Engineer: The target is a DUF4180 domain-containing protein from a Gammaproteobacteria bacterium, possibly just one domain of it.

Target sequence: MQFNQLSEVMTLLGESFDRGGGLIIRETELGENFFDLSTGLAGELFQKFCNYQQKLAIVIGDLGNYSERLQELASEHRKHQNVRCREF

Starting antibody Fv, heavy chain (HC) and light chain (LC), each numbered sequentially: VH: EVQLVESGGGLVKPGGSLKLSCTASGFTFSSYLMSWVRQTPEKRLEWVAFINSGGNIIYYPDTVKGRFTISRDNAENTLYLQMSSLKSEDTAIYYCARGRQVIPEYWGLGTTLTVSS VL: DIQMTQSPSSLSASLGGRVTITCKASQDISKFLAWYQHKPGKGPRLLIHYGKILQPGIPSRFSGSGSGRDYSFSISNLEPEDVATYYCLQLYEFLSFGAGTKLELK

Analyst: Every structure and outcome here comes from computation, with no experimental measurement behind it.

Engineer: Does HC N52→H hurt binding to the target?

Analyst: Yes, predicted binding suffers. HC N52, in CDR-H2, rests against target F17 and hydrogen-bonds to its backbone. With histidine the complex can't be placed reliably, so I can only infer that the ring fits poorly where the small amide sits.

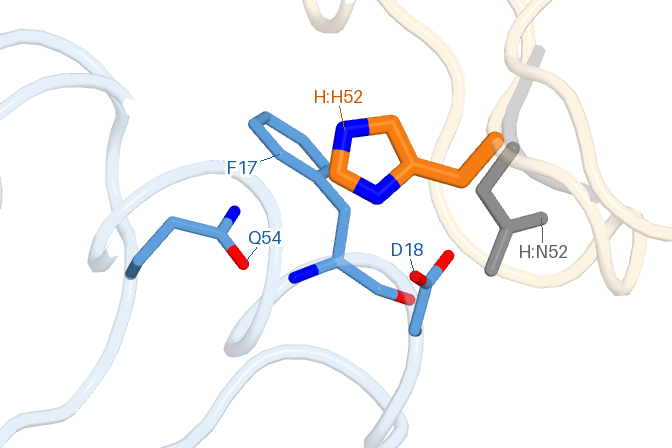
HC N52→H overlaid on the earlier pose near target F17, D18 and Q54, with the old side chain gray, the new one orange and target residues blue. Each close-up shows one of several predicted models, with close polar atoms joined by dashes; the discussion ignores those that don't recur across predictions.

Engineer: Does HC Q101→G favour or disfavour binding?

Analyst: It favours binding in the prediction and becomes the running best. The CDR-H3 glutamine lies against target T11 and G14, whereas glycine only grazes G14. Lost contact doesn't explain a gain, though removing the side chain may let the loop settle against that helix.

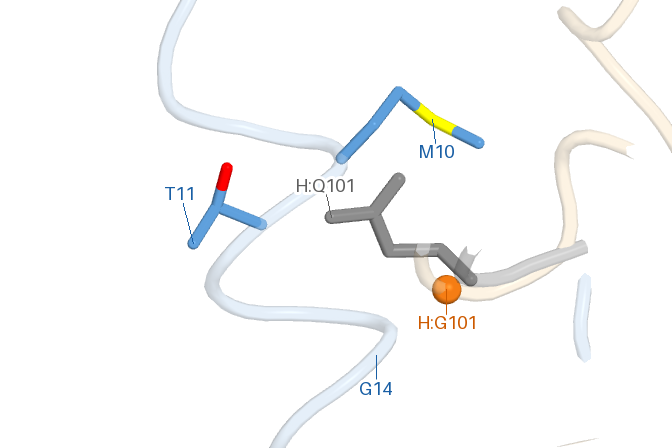
HC Q101→G beside target M10, T11 and G14.

Engineer: Do HC S31→H, HC I57→N and LC F94→L together make the antibody bind better?

Analyst: No, it is predicted to bind worse, so we keep the running best. Beforehand, HC S31 just brushes target D18, HC I57 covers F17 and G20, and LC F94 meets Y52 through packing and a backbone hydrogen bond. The new design has no dependable pose. Reduced hydrophobic cover is a plausible cause, but I can't single out one swap.

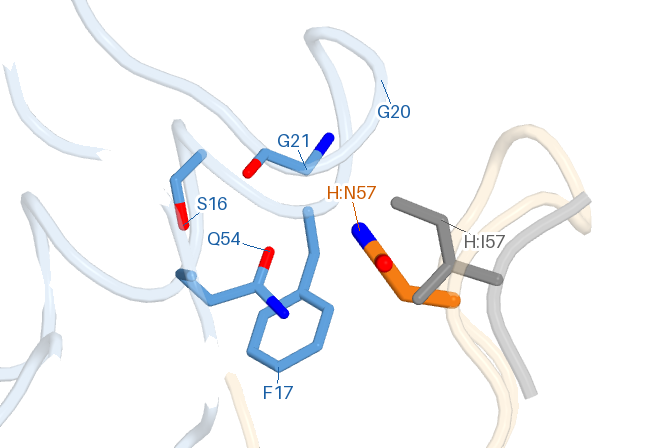
HC I57→N overlaid on the earlier pose near target S16, F17, G20, G21 and Q54.

Engineer: How does LC Y92→N alter recognition of the target?

Analyst: Modelled recognition improves, and the swap carries forward. Both residues at this CDR-L3 position lean on target K48 and use their backbone to hydrogen-bond to N51. Asparagine adds a hydrogen bond to K48, which suggests that a compact polar partner suits the lysine better than an aromatic ring.

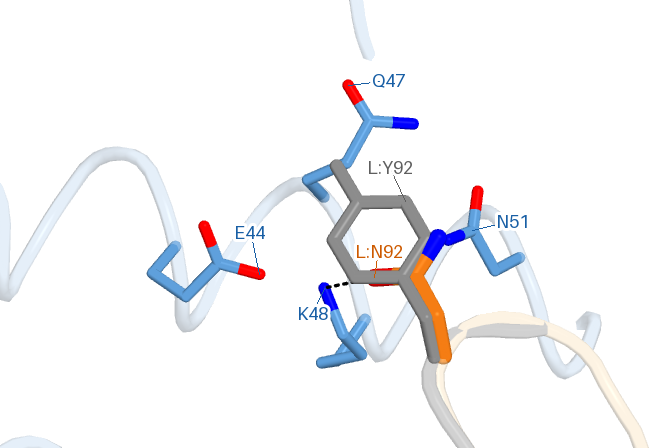
LC Y92→N among target E44, Q47, K48 and N51.

Engineer: Would HC N56→L cost us any binding?

Analyst: Yes, predicted binding drops, so the asparagine stays. Neither residue at this CDR-H2 position touches the target consistently, which leaves the loss unexplained by contacts. Asparagine may help the loop hold its shape.

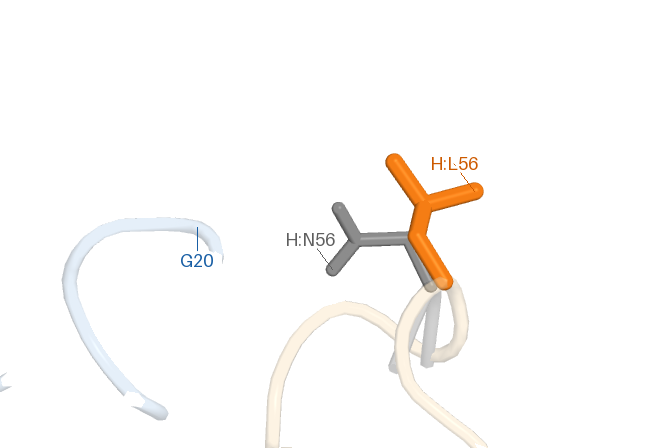
HC N56→L with target G20.

Engineer: Comment on whether LC Y50→Q favours or disfavours binding.

Analyst: The prediction favours it, making this the running best. The CDR-L2 tyrosine sits against target L6 and S7. Glutamine keeps only S7, while LC F32 picks up L6. Perhaps the slimmer side chain makes room for that hydrophobic pairing.

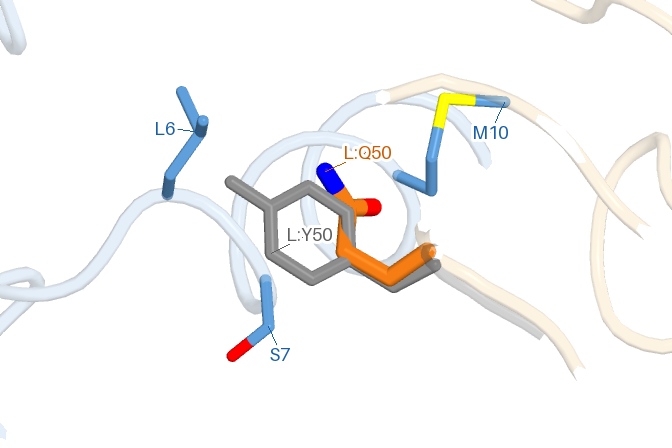
LC Y50→Q beside target L6, S7 and M10.

Engineer: Is binding any better with HC L33→H?

Analyst: No, it is predicted to be far worse, and we keep leucine. Both residues contact target F17 from CDR-H1, and histidine adds a hydrogen bond to the G14 backbone. Meanwhile HC Y59 gains a bond to the backbone of target Y52 but stops packing against Q53. Those changes hardly explain so large a loss, though the rigid ring may sit awkwardly beside F17.

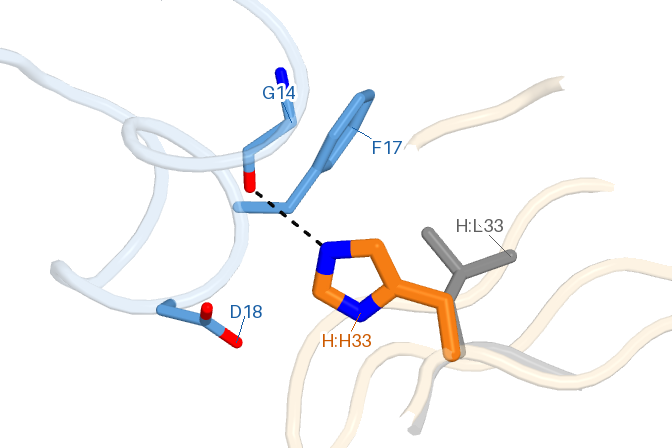
HC L33→H beside target G14, F17 and D18.

Engineer: What does HC N52→D do to recognition?

Analyst: Recognition worsens in the model, so the running best stands. Aspartate still touches target F17, but it loses the hydrogen bond to that backbone and puts a negative charge near D18. HC S53 gains a backbone bond to D18, apparently too little to compensate. With histidine also unfavourable, this site seems to need a small, neutral hydrogen-bond donor.

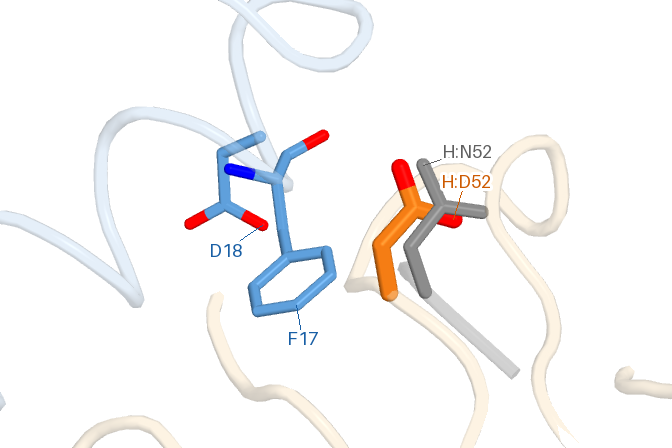
HC N52→D beside target F17 and D18.

Engineer: Does combining LC F32→W, LC L91→H and LC N92→D hurt binding?

Analyst: Yes, predicted binding suffers badly, and the set is dropped. LC W32 keeps the phenylalanine's contacts with target L6, V9, M10 and K48 and adds a hydrogen bond to E44. LC H91 retains the backbone bond to Y52 and also reaches M10. LC D92 forms a salt bridge with K48 but lies near the like-charged E44. That repulsion, or a polar histidine against methionine, could be responsible, but this design can't separate the swaps.

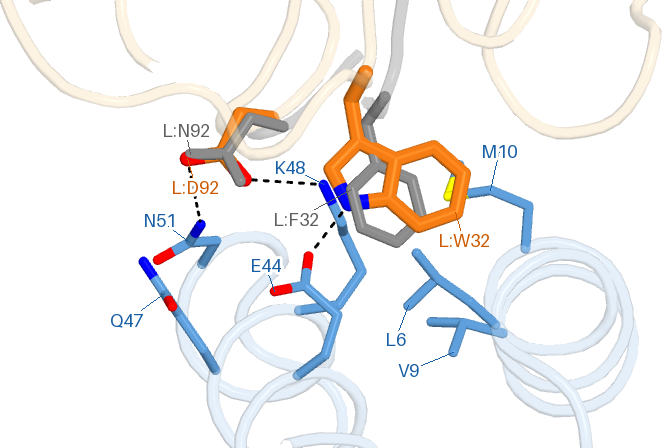
LC F32→W and LC N92→D among target L6, V9, M10, E44, Q47, K48 and N51.

Engineer: Does LC F32→W on its own favour or disfavour binding?

Analyst: It does neither in the prediction, so the running best is unchanged. In CDR-L1, tryptophan trades target L6 for L13 and hydrogen-bonds to E44. Contacts appear between HC F50 and target Y52, HC I103 and M10, and LC S30 and K48, while LC Q50 lets go of S7. Tryptophan alone therefore doesn't account for the previous design's large loss.

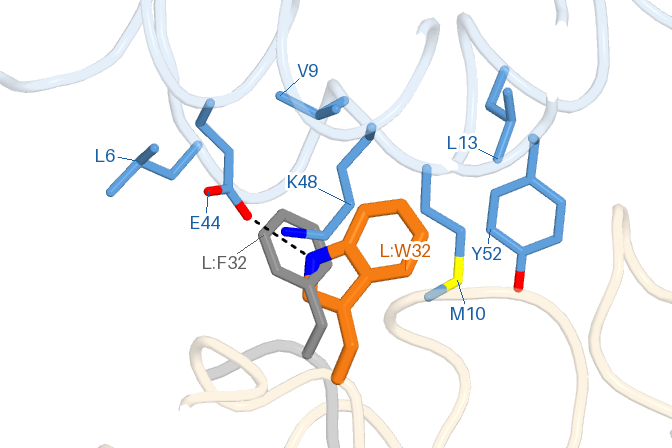
LC F32→W among target L6, V9, M10, L13, E44, K48 and Y52.

Engineer: Does LC S30→R make it bind the target better?

Analyst: No, predicted binding goes down, and serine stays. This CDR-L1 serine hydrogen-bonds to target E44. Arginine lies against E44 and forms a salt bridge, but also brings positive charge close to K48. With opposite charges side by side on the target, attracting one probably means repelling the other.

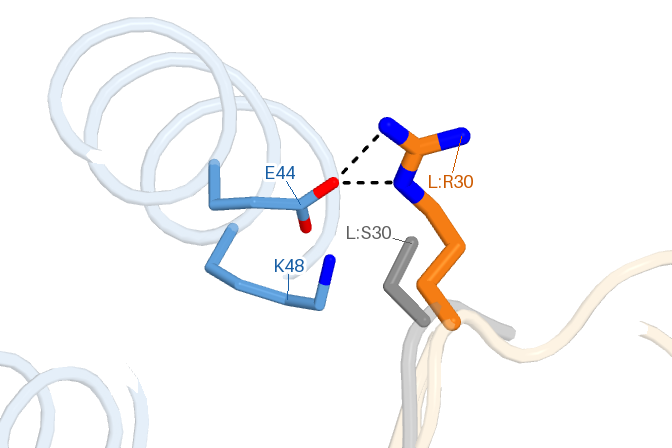
LC S30→R beside target E44 and K48.

Engineer: How do HC F50→N, HC G99→L and LC F32→W together alter recognition?

Analyst: Predicted recognition improves, and all three enter the running best. HC N50 gives up the phenylalanine's contact with target F17, and HC 99 has no lasting target contact as either residue. LC W32 again swaps L6 for L13 and bonds to E44, and LC Q50 again leaves S7. HC V102 shifts from F17 to M10 and L13, while HC S53 adds a backbone bond to D18.

Tryptophan alone is neutral, so the gain seems to need one or both HC swaps, perhaps to reposition CDR-H3. I can't divide the credit further.

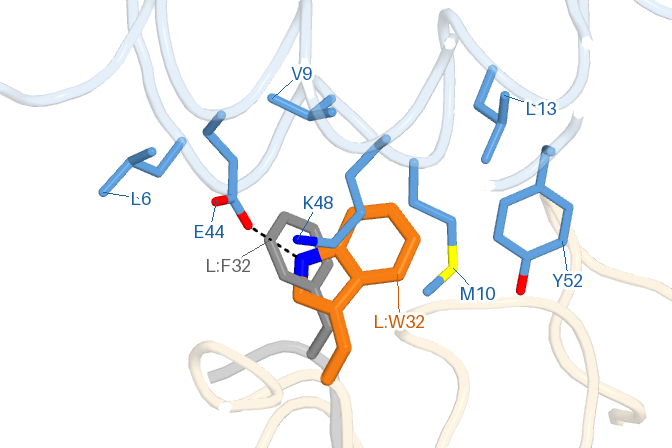
LC F32→W among target L6, V9, M10, L13, E44, K48 and Y52.

Engineer: Would LC W32→L, LC N92→W and LC E93→F weaken binding?

Analyst: Yes, the predicted loss is large, and none is kept. The swaps replace the tryptophan spanning target V9, M10, L13, E44 and K48, the asparagine bonded to K48, and the glutamate resting on N51. No trustworthy pose emerges. Losing side-chain hydrogen bonds while crowding a polar patch with rings may be the cause, but the individual effects are unknown.

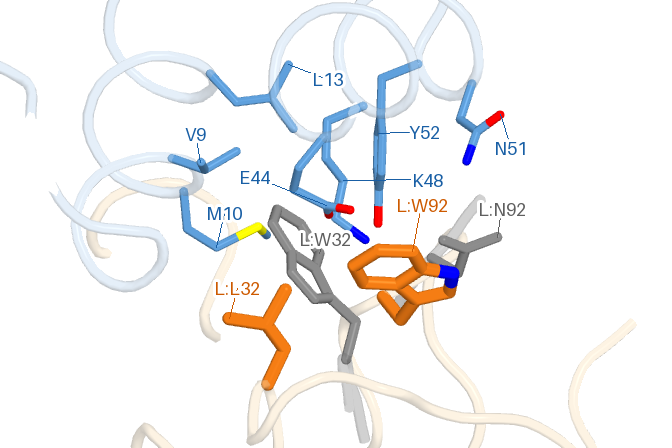
LC W32→L and LC N92→W with target V9, M10, L13, E44, K48, N51 and Y52.

Engineer: Is LC E93→S favourable or unfavourable for binding?

Analyst: Neither, according to the prediction, so glutamate stays. Serine preserves the CDR-L3 contact with target N51 and adds a hydrogen bond to its backbone. The glutamate's length and charge appear dispensable here.

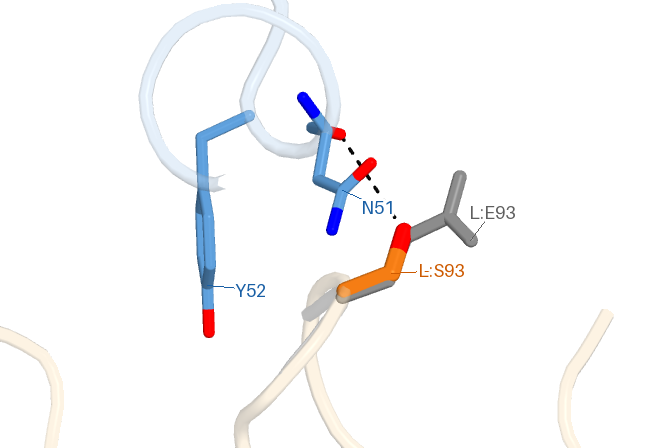
LC E93→S beside target N51 and Y52.

Engineer: Does HC S53→T give better binding?

Analyst: No, predicted binding stays about the same, and we retain serine. Both CDR-H2 residues hydrogen-bond to target D18 through backbone and side chain. Threonine adds some packing against D18, but the shared hydroxyl probably matters more than the extra methyl.

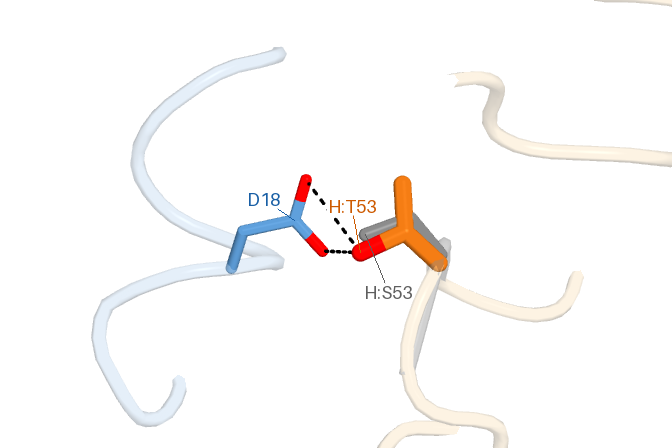
HC S53→T beside target D18.

Engineer: How does HC I57→F change recognition?

Analyst: Modelled recognition is essentially unchanged, so isoleucine remains. Phenylalanine still covers target F17 from CDR-H2 and touches G21 in place of G20. HC N52 gains a hydrogen bond to D18, while HC Y59 loses its packing on Q53. Either hydrophobic shape seems to serve at this edge.

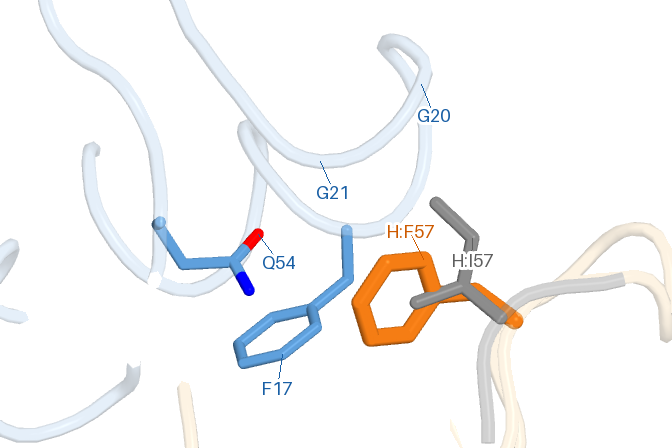
HC I57→F near target F17, G20, G21 and Q54.

Engineer: Does HC L33→Q hurt binding?

Analyst: No, it's essentially neutral in the prediction and isn't carried forward. Glutamine keeps leucine's contact with target F17, lies against D18, and hydrogen-bonds to both D18 and the G14 backbone. Polarity alone is thus unlikely to explain histidine's large loss. A flexible chain may fit where a ring doesn't, although the two are compared on different backgrounds.

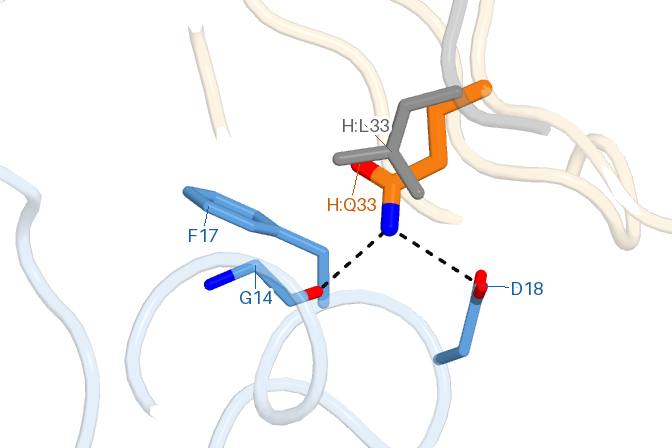
HC L33→Q beside target G14, F17 and D18.

Engineer: Which design is best overall?

Analyst: The one carrying HC F50→N, G99→L and Q101→G with LC F32→W, Y50→Q and Y92→N. It is predicted to bind far better than the start, and its interface is modelled with confidence.

Final sequence: VH: EVQLVESGGGLVKPGGSLKLSCTASGFTFSSYLMSWVRQTPEKRLEWVANINSGGNIIYYPDTVKGRFTISRDNAENTLYLQMSSLKSEDTAIYYCARLRGVIPEYWGLGTTLTVSS VL: DIQMTQSPSSLSASLGGRVTITCKASQDISKWLAWYQHKPGKGPRLLIHQGKILQPGIPSRFSGSGSGRDYSFSISNLEPEDVATYYCLQLNEFLSFGAGTKLELK

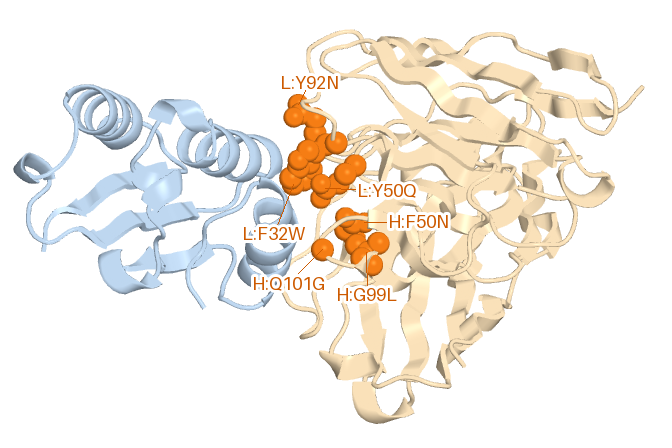
The whole final complex, with the target pale blue, the binder pale orange and side chains that differ from the start as orange spheres.

Engineer: What does this target want from a binder?

Analyst: The predictions favour hydrophobic cover bordered by neutral hydrogen-bonding groups. Target F17 is enclosed by HC L33, I57 and Y59, along with HC N52, whose small amide bonds to its backbone. Target D18 pairs with a hydroxyl at HC 53, either serine or threonine.

Target M10 and L13 take hydrophobic side chains from HC V102 and an aromatic at LC 32, with HC I103 also on M10. Target Y52 is held by HC V102, LC F94 and backbone bonds from LC 91 and 94. Nearby, the predictions prefer glycine to glutamine at HC 101, and glutamine to tyrosine at LC 50.

At target E44 and K48, they favour small, uncharged polar partners, namely LC S30 and N92. Avoid charges that land beside a like charge, as with arginine at LC 30 or aspartate at HC 52. Also avoid histidine at HC 33 or 52, and leucine at HC 56 despite its lack of steady contact. An extra hydrogen bond or salt bridge is no guarantee of better predicted binding.